Single-Residue Changes in a Nanobody against Holo-[acyl-carrier-protein] Synthase

The target was the bacterial enzyme holo-[acyl-carrier-protein] synthase: MAVIGVGIDVCDLDRFAASMERTPGLRDRLFTPAEAARPLASLAARFAAKEALAKALGAPAGLAWHDAEVFSEESGRPRFDLRGTVRARADQLGVVHVHVSLSHDAGIASAVVVLES
The starting nanobody, numbered sequentially along its chain: QVQLQESGGGLVQAGGSLRLSCAVSGIPDNYVIMYWYRQAPGKQRELVAIIFPFGSTQYADSAKGRFTISRDNTKNTVYLQMDNLKPEDTAVYYCNASDDADTYWGQGTQVTVSS

Structure prediction before any mutation:
């Protein structure tokens, strides 16, 4: 197994909140219905995860935000469910395992994504 | 309909600066990842810079330290500030946005750097 890509992203919670308030429909654009019901801090962390994933995949054009859904396992551990445009790109790169970790502290949400073959 | 229109290109001497603009209409620019690409004569189009919906950025190695991508959400406009320009930066510069199956390109703006 080899690391194919790594991505890291951070998201300022106050700026995230302001963008959601300023732009009607942005939440539904960026998040699936299953994700969108979460509290604001959780949404910010999940979006940081989606941006980190895009970076790890080489930030190609054509990735749809809804094709990378973040969910929690029973343990509380975050996981990606990849489909559509994102699954296609991951397959193109030979990605077999996707690892993600989320954190938020001091008004910042952050995420790291590691892609393995 | 979504449209991207680049402006700000031109002729500049080596060491100079230019700021490119990409005016976005038909979609809020924070719905999508926005890109700057360039294509020099006889070469393949190459990525220059990326800006993500909430301001995170990435740069090609050739652009790091000299180019800055930014946006003004109040104007729905993405910028590429290019400093310390070199003759090898001569290219047509394109902005690009992708939305699922749809990809939108501007018409391009010519940047020519003379020695």
């Amino acid at each position: 197994m080899a690391v194919i890509g790594v991505g890291i992203d951070v998201c300022d919670l106050d700026r995230f909140a302001a963008s959601m308030e300023r732009t009607p429909g942005l939440r539904d654009r960026l998040f699936t219905p299953a994700e969108a019901a979460r509290p604001l801090a959780s949404l910010a962390a999940r979006f940081a995860a989606k941006e980190a994933l895009a970076k790890a995949l080489g930030a190609p054009a054509g990735l749809a935000w809804h094709d990378a859904e973040v969910f929690s396992e029973e343990s509380g551990r975050p996981r990606f469910d990849l489909r559509g445009t994102v699954r296609a790109r991951a397959d193109q790169l030979g990605v077999v395992h996707v690892h993600v970790s989320l954190s938020h502290d001091a008004g910042i949400a952050s995420a790291v994504v590691v892609l393995e073959s | 309909q979504v449209q991207l229109q680049e402006s700000g290109g031109g002729l500049v001497q080596a060491g100079g600066s230019l700021r490119l603009s990409c005016a976005v209409s038909g979609i809020p620019d924070n719905y999508v990842i926005m890109y700057w690409y360039r294509q020099a004569p006889g070469k393949q189009r190459e990525l220059v810079a990326i800006i993500f919906p909430f301001g995170s950025t990435q740069y090609a190695d050739s652009a790091k330290g000299r180019f800055t991508i930014s946006r003004d959400n109040t104007k729905n406009t993405v910028y590429l500030q290019m400093d310390n320009l070199k003759p090898e930066d001569t290219a047509v510069y394109y902005c690009n946005a992708s939305d699922d199956a749809d990809t939108y390109w501007g018409q391009g703006t010519q940047v020519t750097v003379s020695s």
Every structure and binding outcome below was computed from predicted interfaces; none has been measured.

1. The first swap was Tyr31 to Asn, in CDR1 of the starting design. Tyr31 packed on the target's Thr23, Leu26 and Arg29, its side chain hydrogen-bonded to the backbone of the target's Pro24, and its own backbone hydrogen-bonded to the target's Trp65. In my reading, Tyr31 to Asn was a large predicted loss for binding, and the starting design was kept. The model could not settle the variant on the target with any confidence. Asn is small and has no aromatic ring, so it probably could not replace the packing.

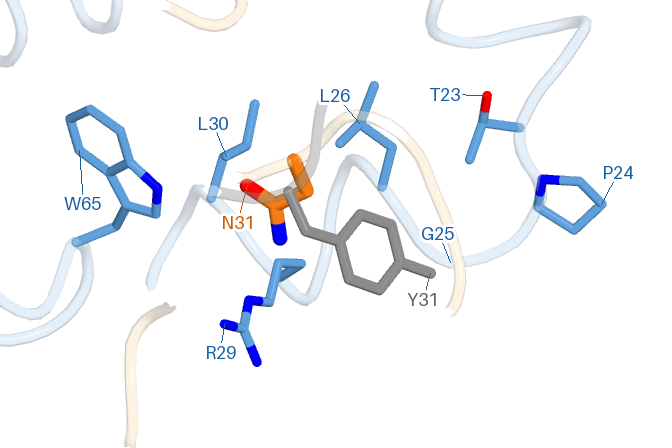
Tyr31 to Asn laid onto the earlier design's pose, with the target's Thr23, Leu26, Arg29 and Trp65 among the residues drawn (old side chain gray, new one orange, target residues blue). Only one of the repeated predictions is pictured each time, with dashes for its possible hydrogen bonds; only those that persist from model to model count as bonds in the text.

2. The second round turned to CDR3, with Ser98 to Ile. Ser98 packed on the target's Ala61, and its side chain hydrogen-bonded to the backbone of the target's Gly62. With Ile98 in place, the target was predicted to be engaged far worse than by the best design so far, which remained the starting design. No reliable placement emerged. Ile is bulkier than Ser and cannot form a side-chain hydrogen bond, and either difference may have mattered.

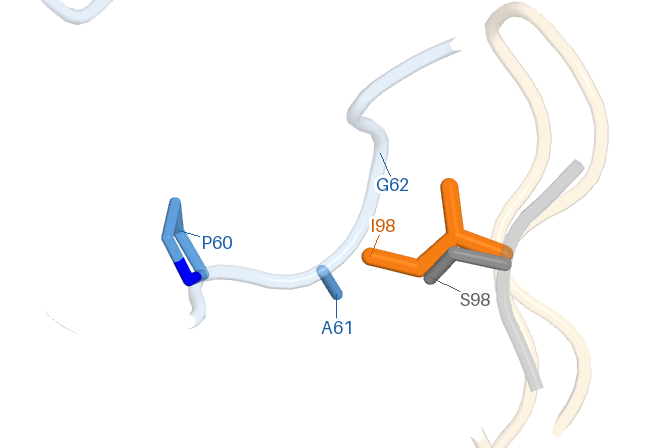
Ser98 to Ile laid onto the earlier design's pose, with the target's Pro60, Ala61 and Gly62.

3. Round three returned to CDR1 with Tyr31 to Pro, replacing the same contacts to the target's Thr23, Pro24, Leu26, Arg29 and Trp65. Summed up in a word, the swap was predicted to be worse, and by a wide margin; the starting design stood. Again the predicted complex was not trustworthy. Like Asn, Pro lacks the aromatic ring and the hydroxyl group of Tyr, which is the likeliest common reason.

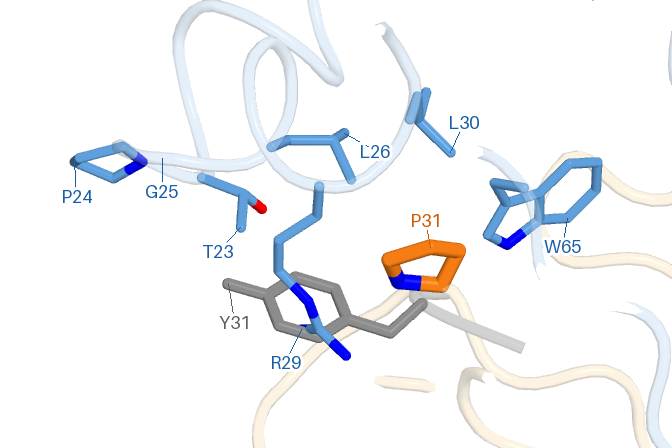
Tyr31 to Pro, with the target's Thr23, Leu26, Arg29 and Trp65 among the residues drawn.

4. The next swap was Phe54 to Leu, in CDR2. Phe54 packed on the target's Phe16, Ser19, Met20, Leu26, Leu30 and Phe47, and its backbone hydrogen-bonded to the target's Arg15. In my reading, Phe54 to Leu was a large predicted gain for binding, and it was carried forward. Leu54 packed instead on the target's Cys11, Phe47, Ala48 and Glu51, with a backbone hydrogen bond to Glu51. Phe52 also gained packing on the target's Ala59, while three contacts were lost: Tyr31 with Pro24, Ser56 with Asp9 and Gln58 with Lys55. The smaller, still greasy side chain probably suited this mostly nonpolar patch.

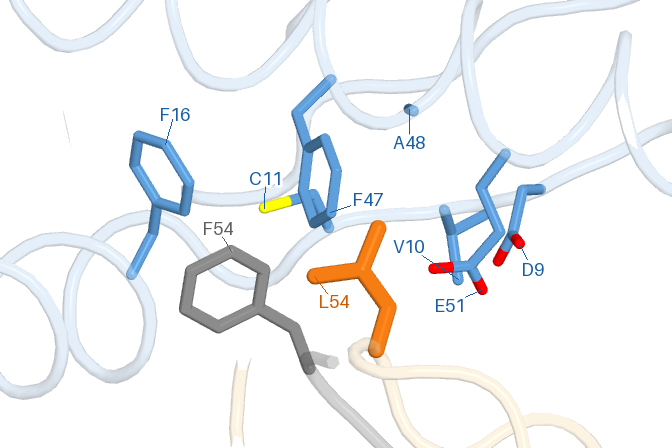
Phe54 to Leu, with the target's Cys11, Phe47, Ala48 and Glu51 among the residues drawn.

5. Tyr35 to Arg followed, in CDR1. The Tyr35 side chain hydrogen-bonded to the backbone of the target's Ala59, Pro60 and Ala61, and also packed on Ala61. With Arg35 in place, the target was predicted to be engaged far worse than by the best design so far, so the Leu54 design was retained. The variant had no dependable pose. A long, charged side chain was probably a poor substitute for the aromatic ring and hydroxyl group beside these small residues.

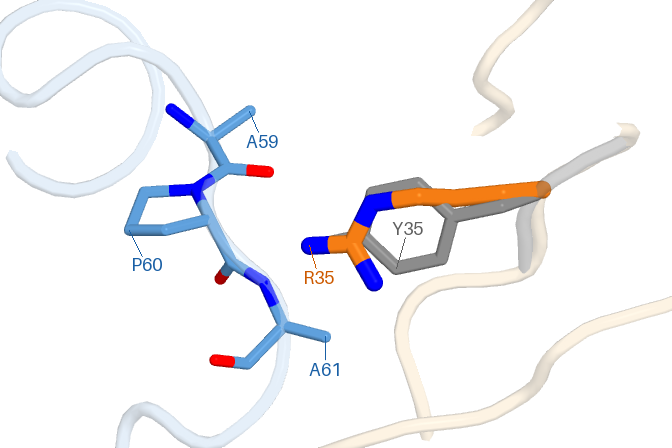
Tyr35 to Arg laid onto the earlier design's pose, with the target's Ala59, Pro60 and Ala61.

6. In round six, Asp100 to Gly was made in CDR3, where Asp100 had packed on the target's Ala64. Summed up in a word, the swap was predicted to be better, and Gly100 joined Leu54 in the best design so far. Gly100 made only slight contact with the target's Gly62, Leu63 and Ala64. The gain may reflect removal of a negative charge that had no charged partner on the target.

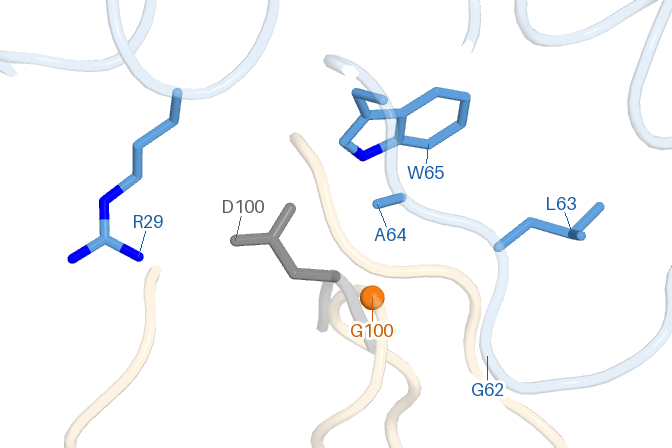
Asp100 to Gly, with the target's Gly62, Leu63 and Ala64 among the residues drawn.

7. Ser98 to Arg came next, replacing the CDR3 side chain that packed on the target's Ala61 and hydrogen-bonded to the backbone of Gly62. In my reading, it was a predicted loss for binding, and Ser98 was kept. Arg98 still packed on Ala61 but lost the bond to Gly62. Ser56 gained contacts with the target's Asp9 and Lys55, yet Tyr35 lost all three of its hydrogen bonds to the target's backbone. The much larger Arg probably crowded this region.

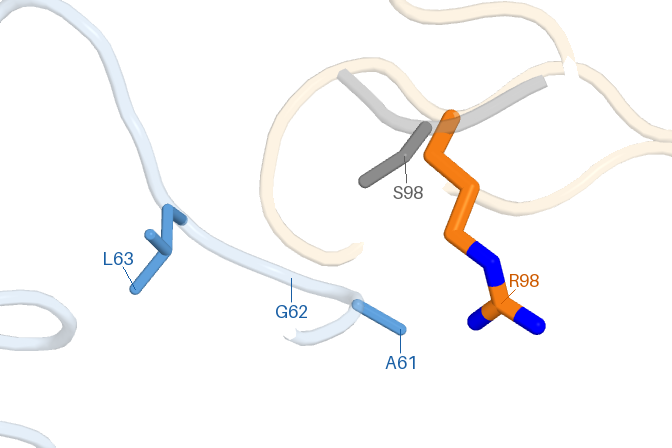
Ser98 to Arg, with the target's Ala61, Gly62 and Leu63.

8. Round eight tested Gly55 to Leu, in CDR2, where Gly55 had no lasting contact with the target. With Leu55 in place, the target was predicted to be engaged about as well as by the best design so far, and the swap was not carried forward. Leu55 only grazed the target's Arg15. So slight a contact probably offered little to gain or lose.

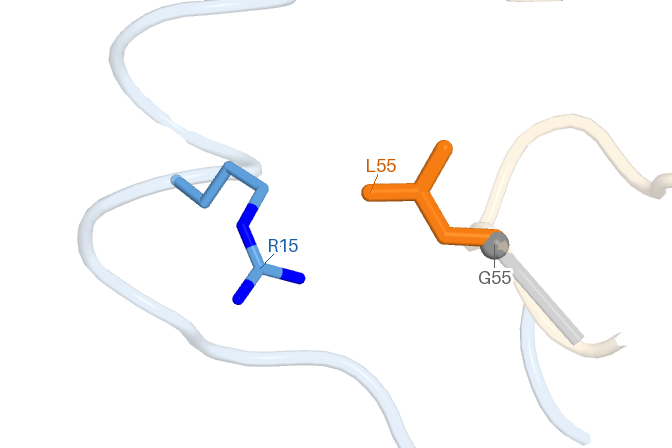
Gly55 to Leu, with the target's Arg15.

9. Leu54 to Asp then altered the residue introduced in round four, which packed on the target's Cys11, Phe47, Ala48 and Glu51 and made a backbone hydrogen bond to Glu51. Summed up in a word, the swap was predicted to be worse, by a large margin, and Leu54 stayed. The model offered no convincing arrangement of the complex. A charged side chain was probably ill suited to a patch that Leu had filled with nonpolar packing.

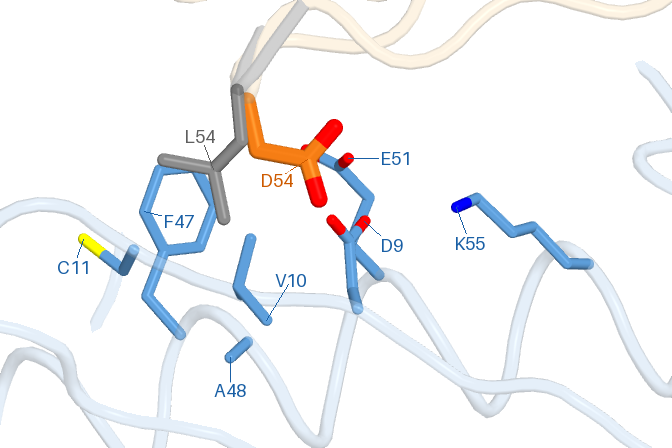
Leu54 to Asp laid onto the earlier design's pose, with the target's Cys11, Phe47, Ala48 and Glu51 among the residues drawn.

10. The opposite charge was placed at the same position with Leu54 to Lys, replacing the same contacts. In my reading, this too was a large predicted loss for binding, and Leu54 was again kept. No firm pose was found, even though Lys could in principle attract the target's Glu51. Losing the greasy side chain probably outweighed any such attraction.

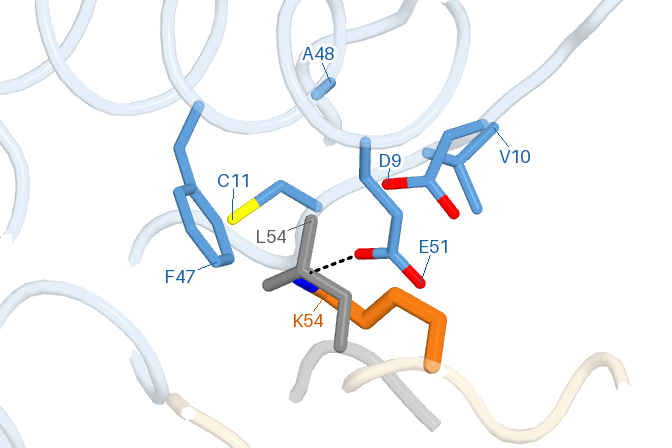
Leu54 to Lys, with the target's Cys11, Phe47, Ala48 and Glu51 among the residues drawn.

11. Ser98 to Asp was the next swap in CDR3, again replacing the packing on the target's Ala61 and the hydrogen bond to Gly62. With Asp98 in place, the target was predicted to be engaged far worse than by the best design so far, which was left unchanged. The binding mode could not be modelled confidently. Asp is larger than Ser and brings a charge, and either may have been unwelcome.

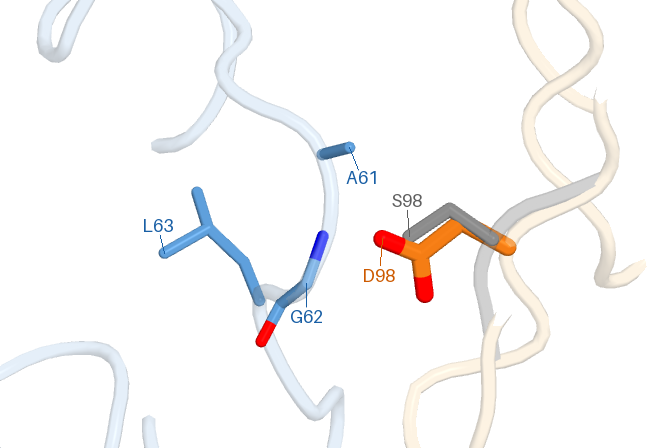
Ser98 to Asp laid onto the earlier design's pose, with the target's Ala61, Gly62 and Leu63.

12. Phe52 to Gly, in CDR2, removed a side chain that packed on the target's Glu51, Lys55 and Ala59. Summed up in a word, the swap was predicted to be much worse, and Phe52 was retained. The predicted placement was too uncertain to interpret. Gly has no side chain with which to replace the broad aromatic surface, which probably explains the loss.

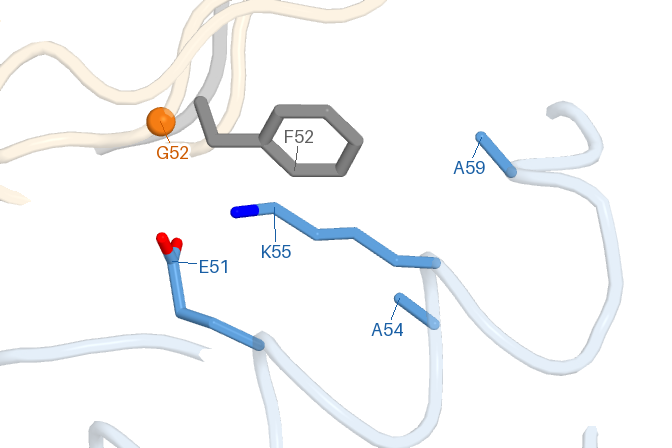
Phe52 to Gly, with the target's Glu51, Ala54, Lys55 and Ala59.

13. Round thirteen made Ala101 to Pro in CDR3, where Ala101 had only brushed the target's Gly62. In my reading, it was a predicted gain for binding, and Pro101 was carried forward. Pro101 touched Gly62 just as lightly. Elsewhere, Tyr31 gained packing on the target's Trp65 and Asn73 on Arg22, while Tyr31 lost a hydrogen bond to Arg29 and Asp99 its salt bridge to the same residue. These mixed changes do not explain the gain; the rigidity of Pro may have steadied the loop.

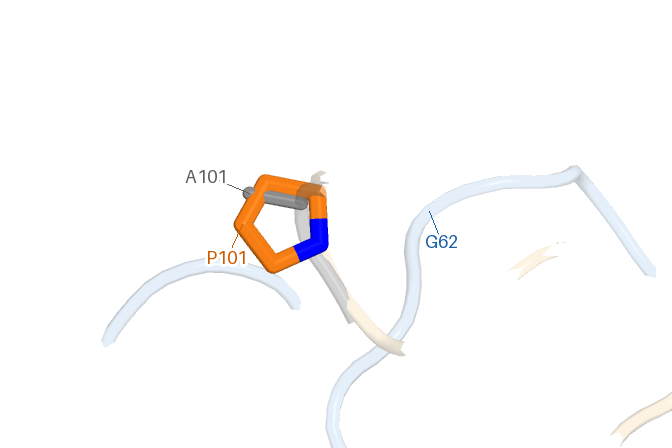
Ala101 to Pro, with the target's Gly62.

14. Ser98 to Asn put a neutral, polar side chain where Ser98 packed on the target's Ala61 and bonded to the backbone of Gly62. With Asn98 in place, the target was predicted to be engaged far worse than by the best design so far, and Ser98 remained. Asn98 packed on both Ala61 and Gly62, but the hydrogen bond to Gly62 was gone. Ser56 gained a bond to the target's Asp9, while Tyr31 lost its packing on Trp65, Tyr35 its bond to Ala61 and Asn73 its packing on Arg22. Even this modest increase in size was probably poorly tolerated.

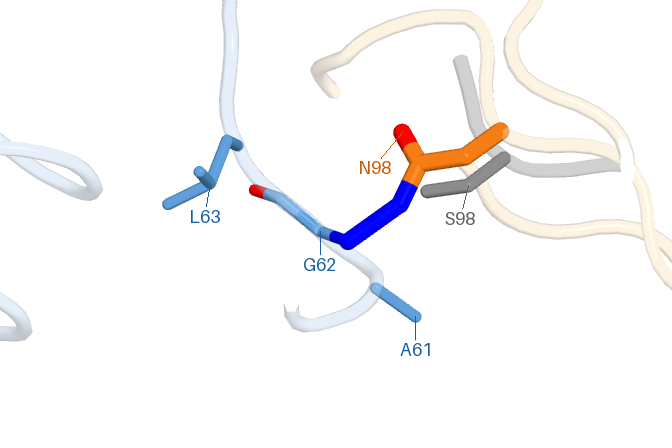
Ser98 to Asn, with the target's Ala61, Gly62 and Leu63.

15. Pro101 to Gln revisited the residue introduced in round thirteen, which made only slight contact with the target's Gly62. Summed up in a word, the swap was predicted to be worse, and Pro101 was kept. Gln101 had no steady contact with the target. Asn30 gained packing on Leu26, Tyr31 a hydrogen bond to Arg29 and Ser56 one to Asp9, while Asn73 lost its packing on Arg22. The contacts do not account for the loss, though a more flexible loop is a possible cause.

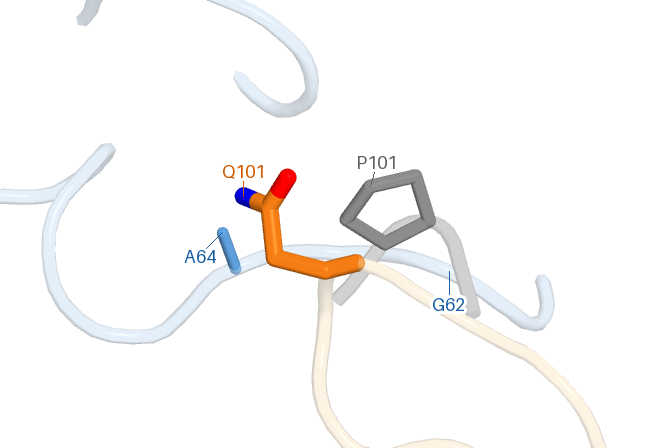
Pro101 to Gln, with the target's Gly62 and Ala64.

16. Phe52 to Lys, in CDR2, again replaced the aromatic packing on the target's Glu51, Lys55 and Ala59. In my reading, it was a large predicted loss for binding, and the best design so far was unchanged. The variant gave no credible pose. Lys lacks the aromatic face of Phe and would sit near the target's like-charged Lys55, so its possible attraction to Glu51 was probably not enough.

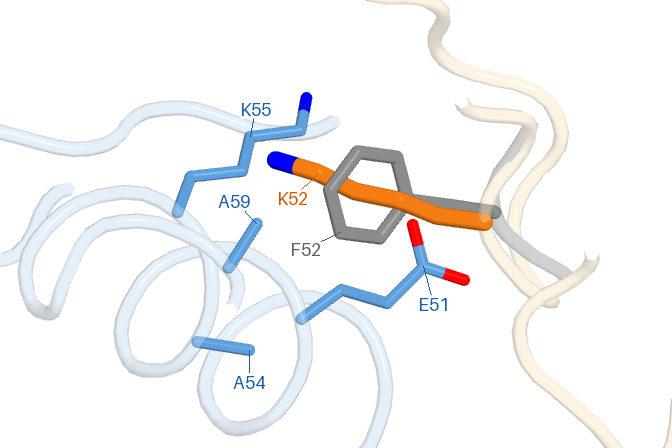
Phe52 to Lys laid onto the earlier design's pose, with the target's Glu51, Ala54, Lys55 and Ala59.

The overall best was the round-thirteen design, carrying Leu54, Gly100 and Pro101 and predicted to bind far better than the starting design: QVQLQESGGGLVQAGGSLRLSCAVSGIPDNYVIMYWYRQAPGKQRELVAIIFPLGSTQYADSAKGRFTISRDNTKNTVYLQMDNLKPEDTAVYYCNASDGPDTYWGQGTQVTVSS

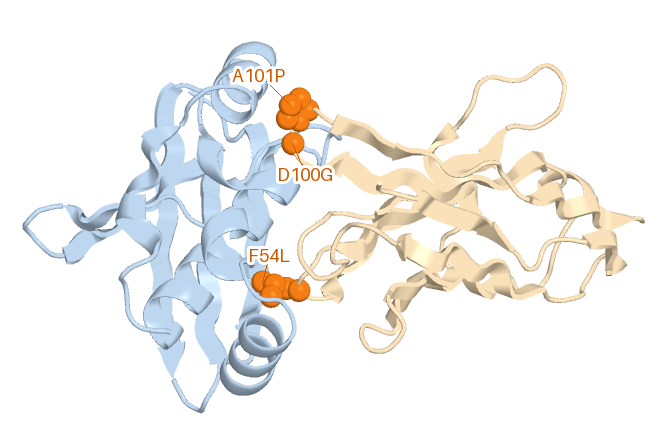
The whole final complex, with the target in pale blue, the binder in pale orange, and the side chains that differ from the start as orange spheres.

For this target, the predictions favor an interface carried by CDR1 and CDR2 and completed by a close-fitting CDR3. They favor Tyr at position 31, against the target's Leu26, Arg29, Leu30 and Trp65, and Tyr at 35, where its side chain bonds to the backbone of Ala59, Pro60 and Ala61. Position 52 calls for an aromatic side chain, since neither Gly nor Lys could stand in for Phe over Glu51, Lys55 and Ala59. Position 54 calls for a medium-sized, greasy one: Leu was favored over Phe, and both charges were strongly disfavored beside Cys11, Phe47 and Ala48. Ile33 and Pro53 also pack on the target in the final model, but neither was tested.

In CDR3, position 98 favors a small side chain that can bond to the backbone of Gly62; Ile, Arg, Asp and Asn, all larger, were predicted to be worse. Gly was preferred to Asp at 100, and Pro to both Ala and Gln at 101, although the contacts leave the reason for Pro open. Position 55 seems indifferent, at least to Leu. The predictions therefore advise against charge at 54, bulk at 98 and the loss of aromatic rings at 31 and 52.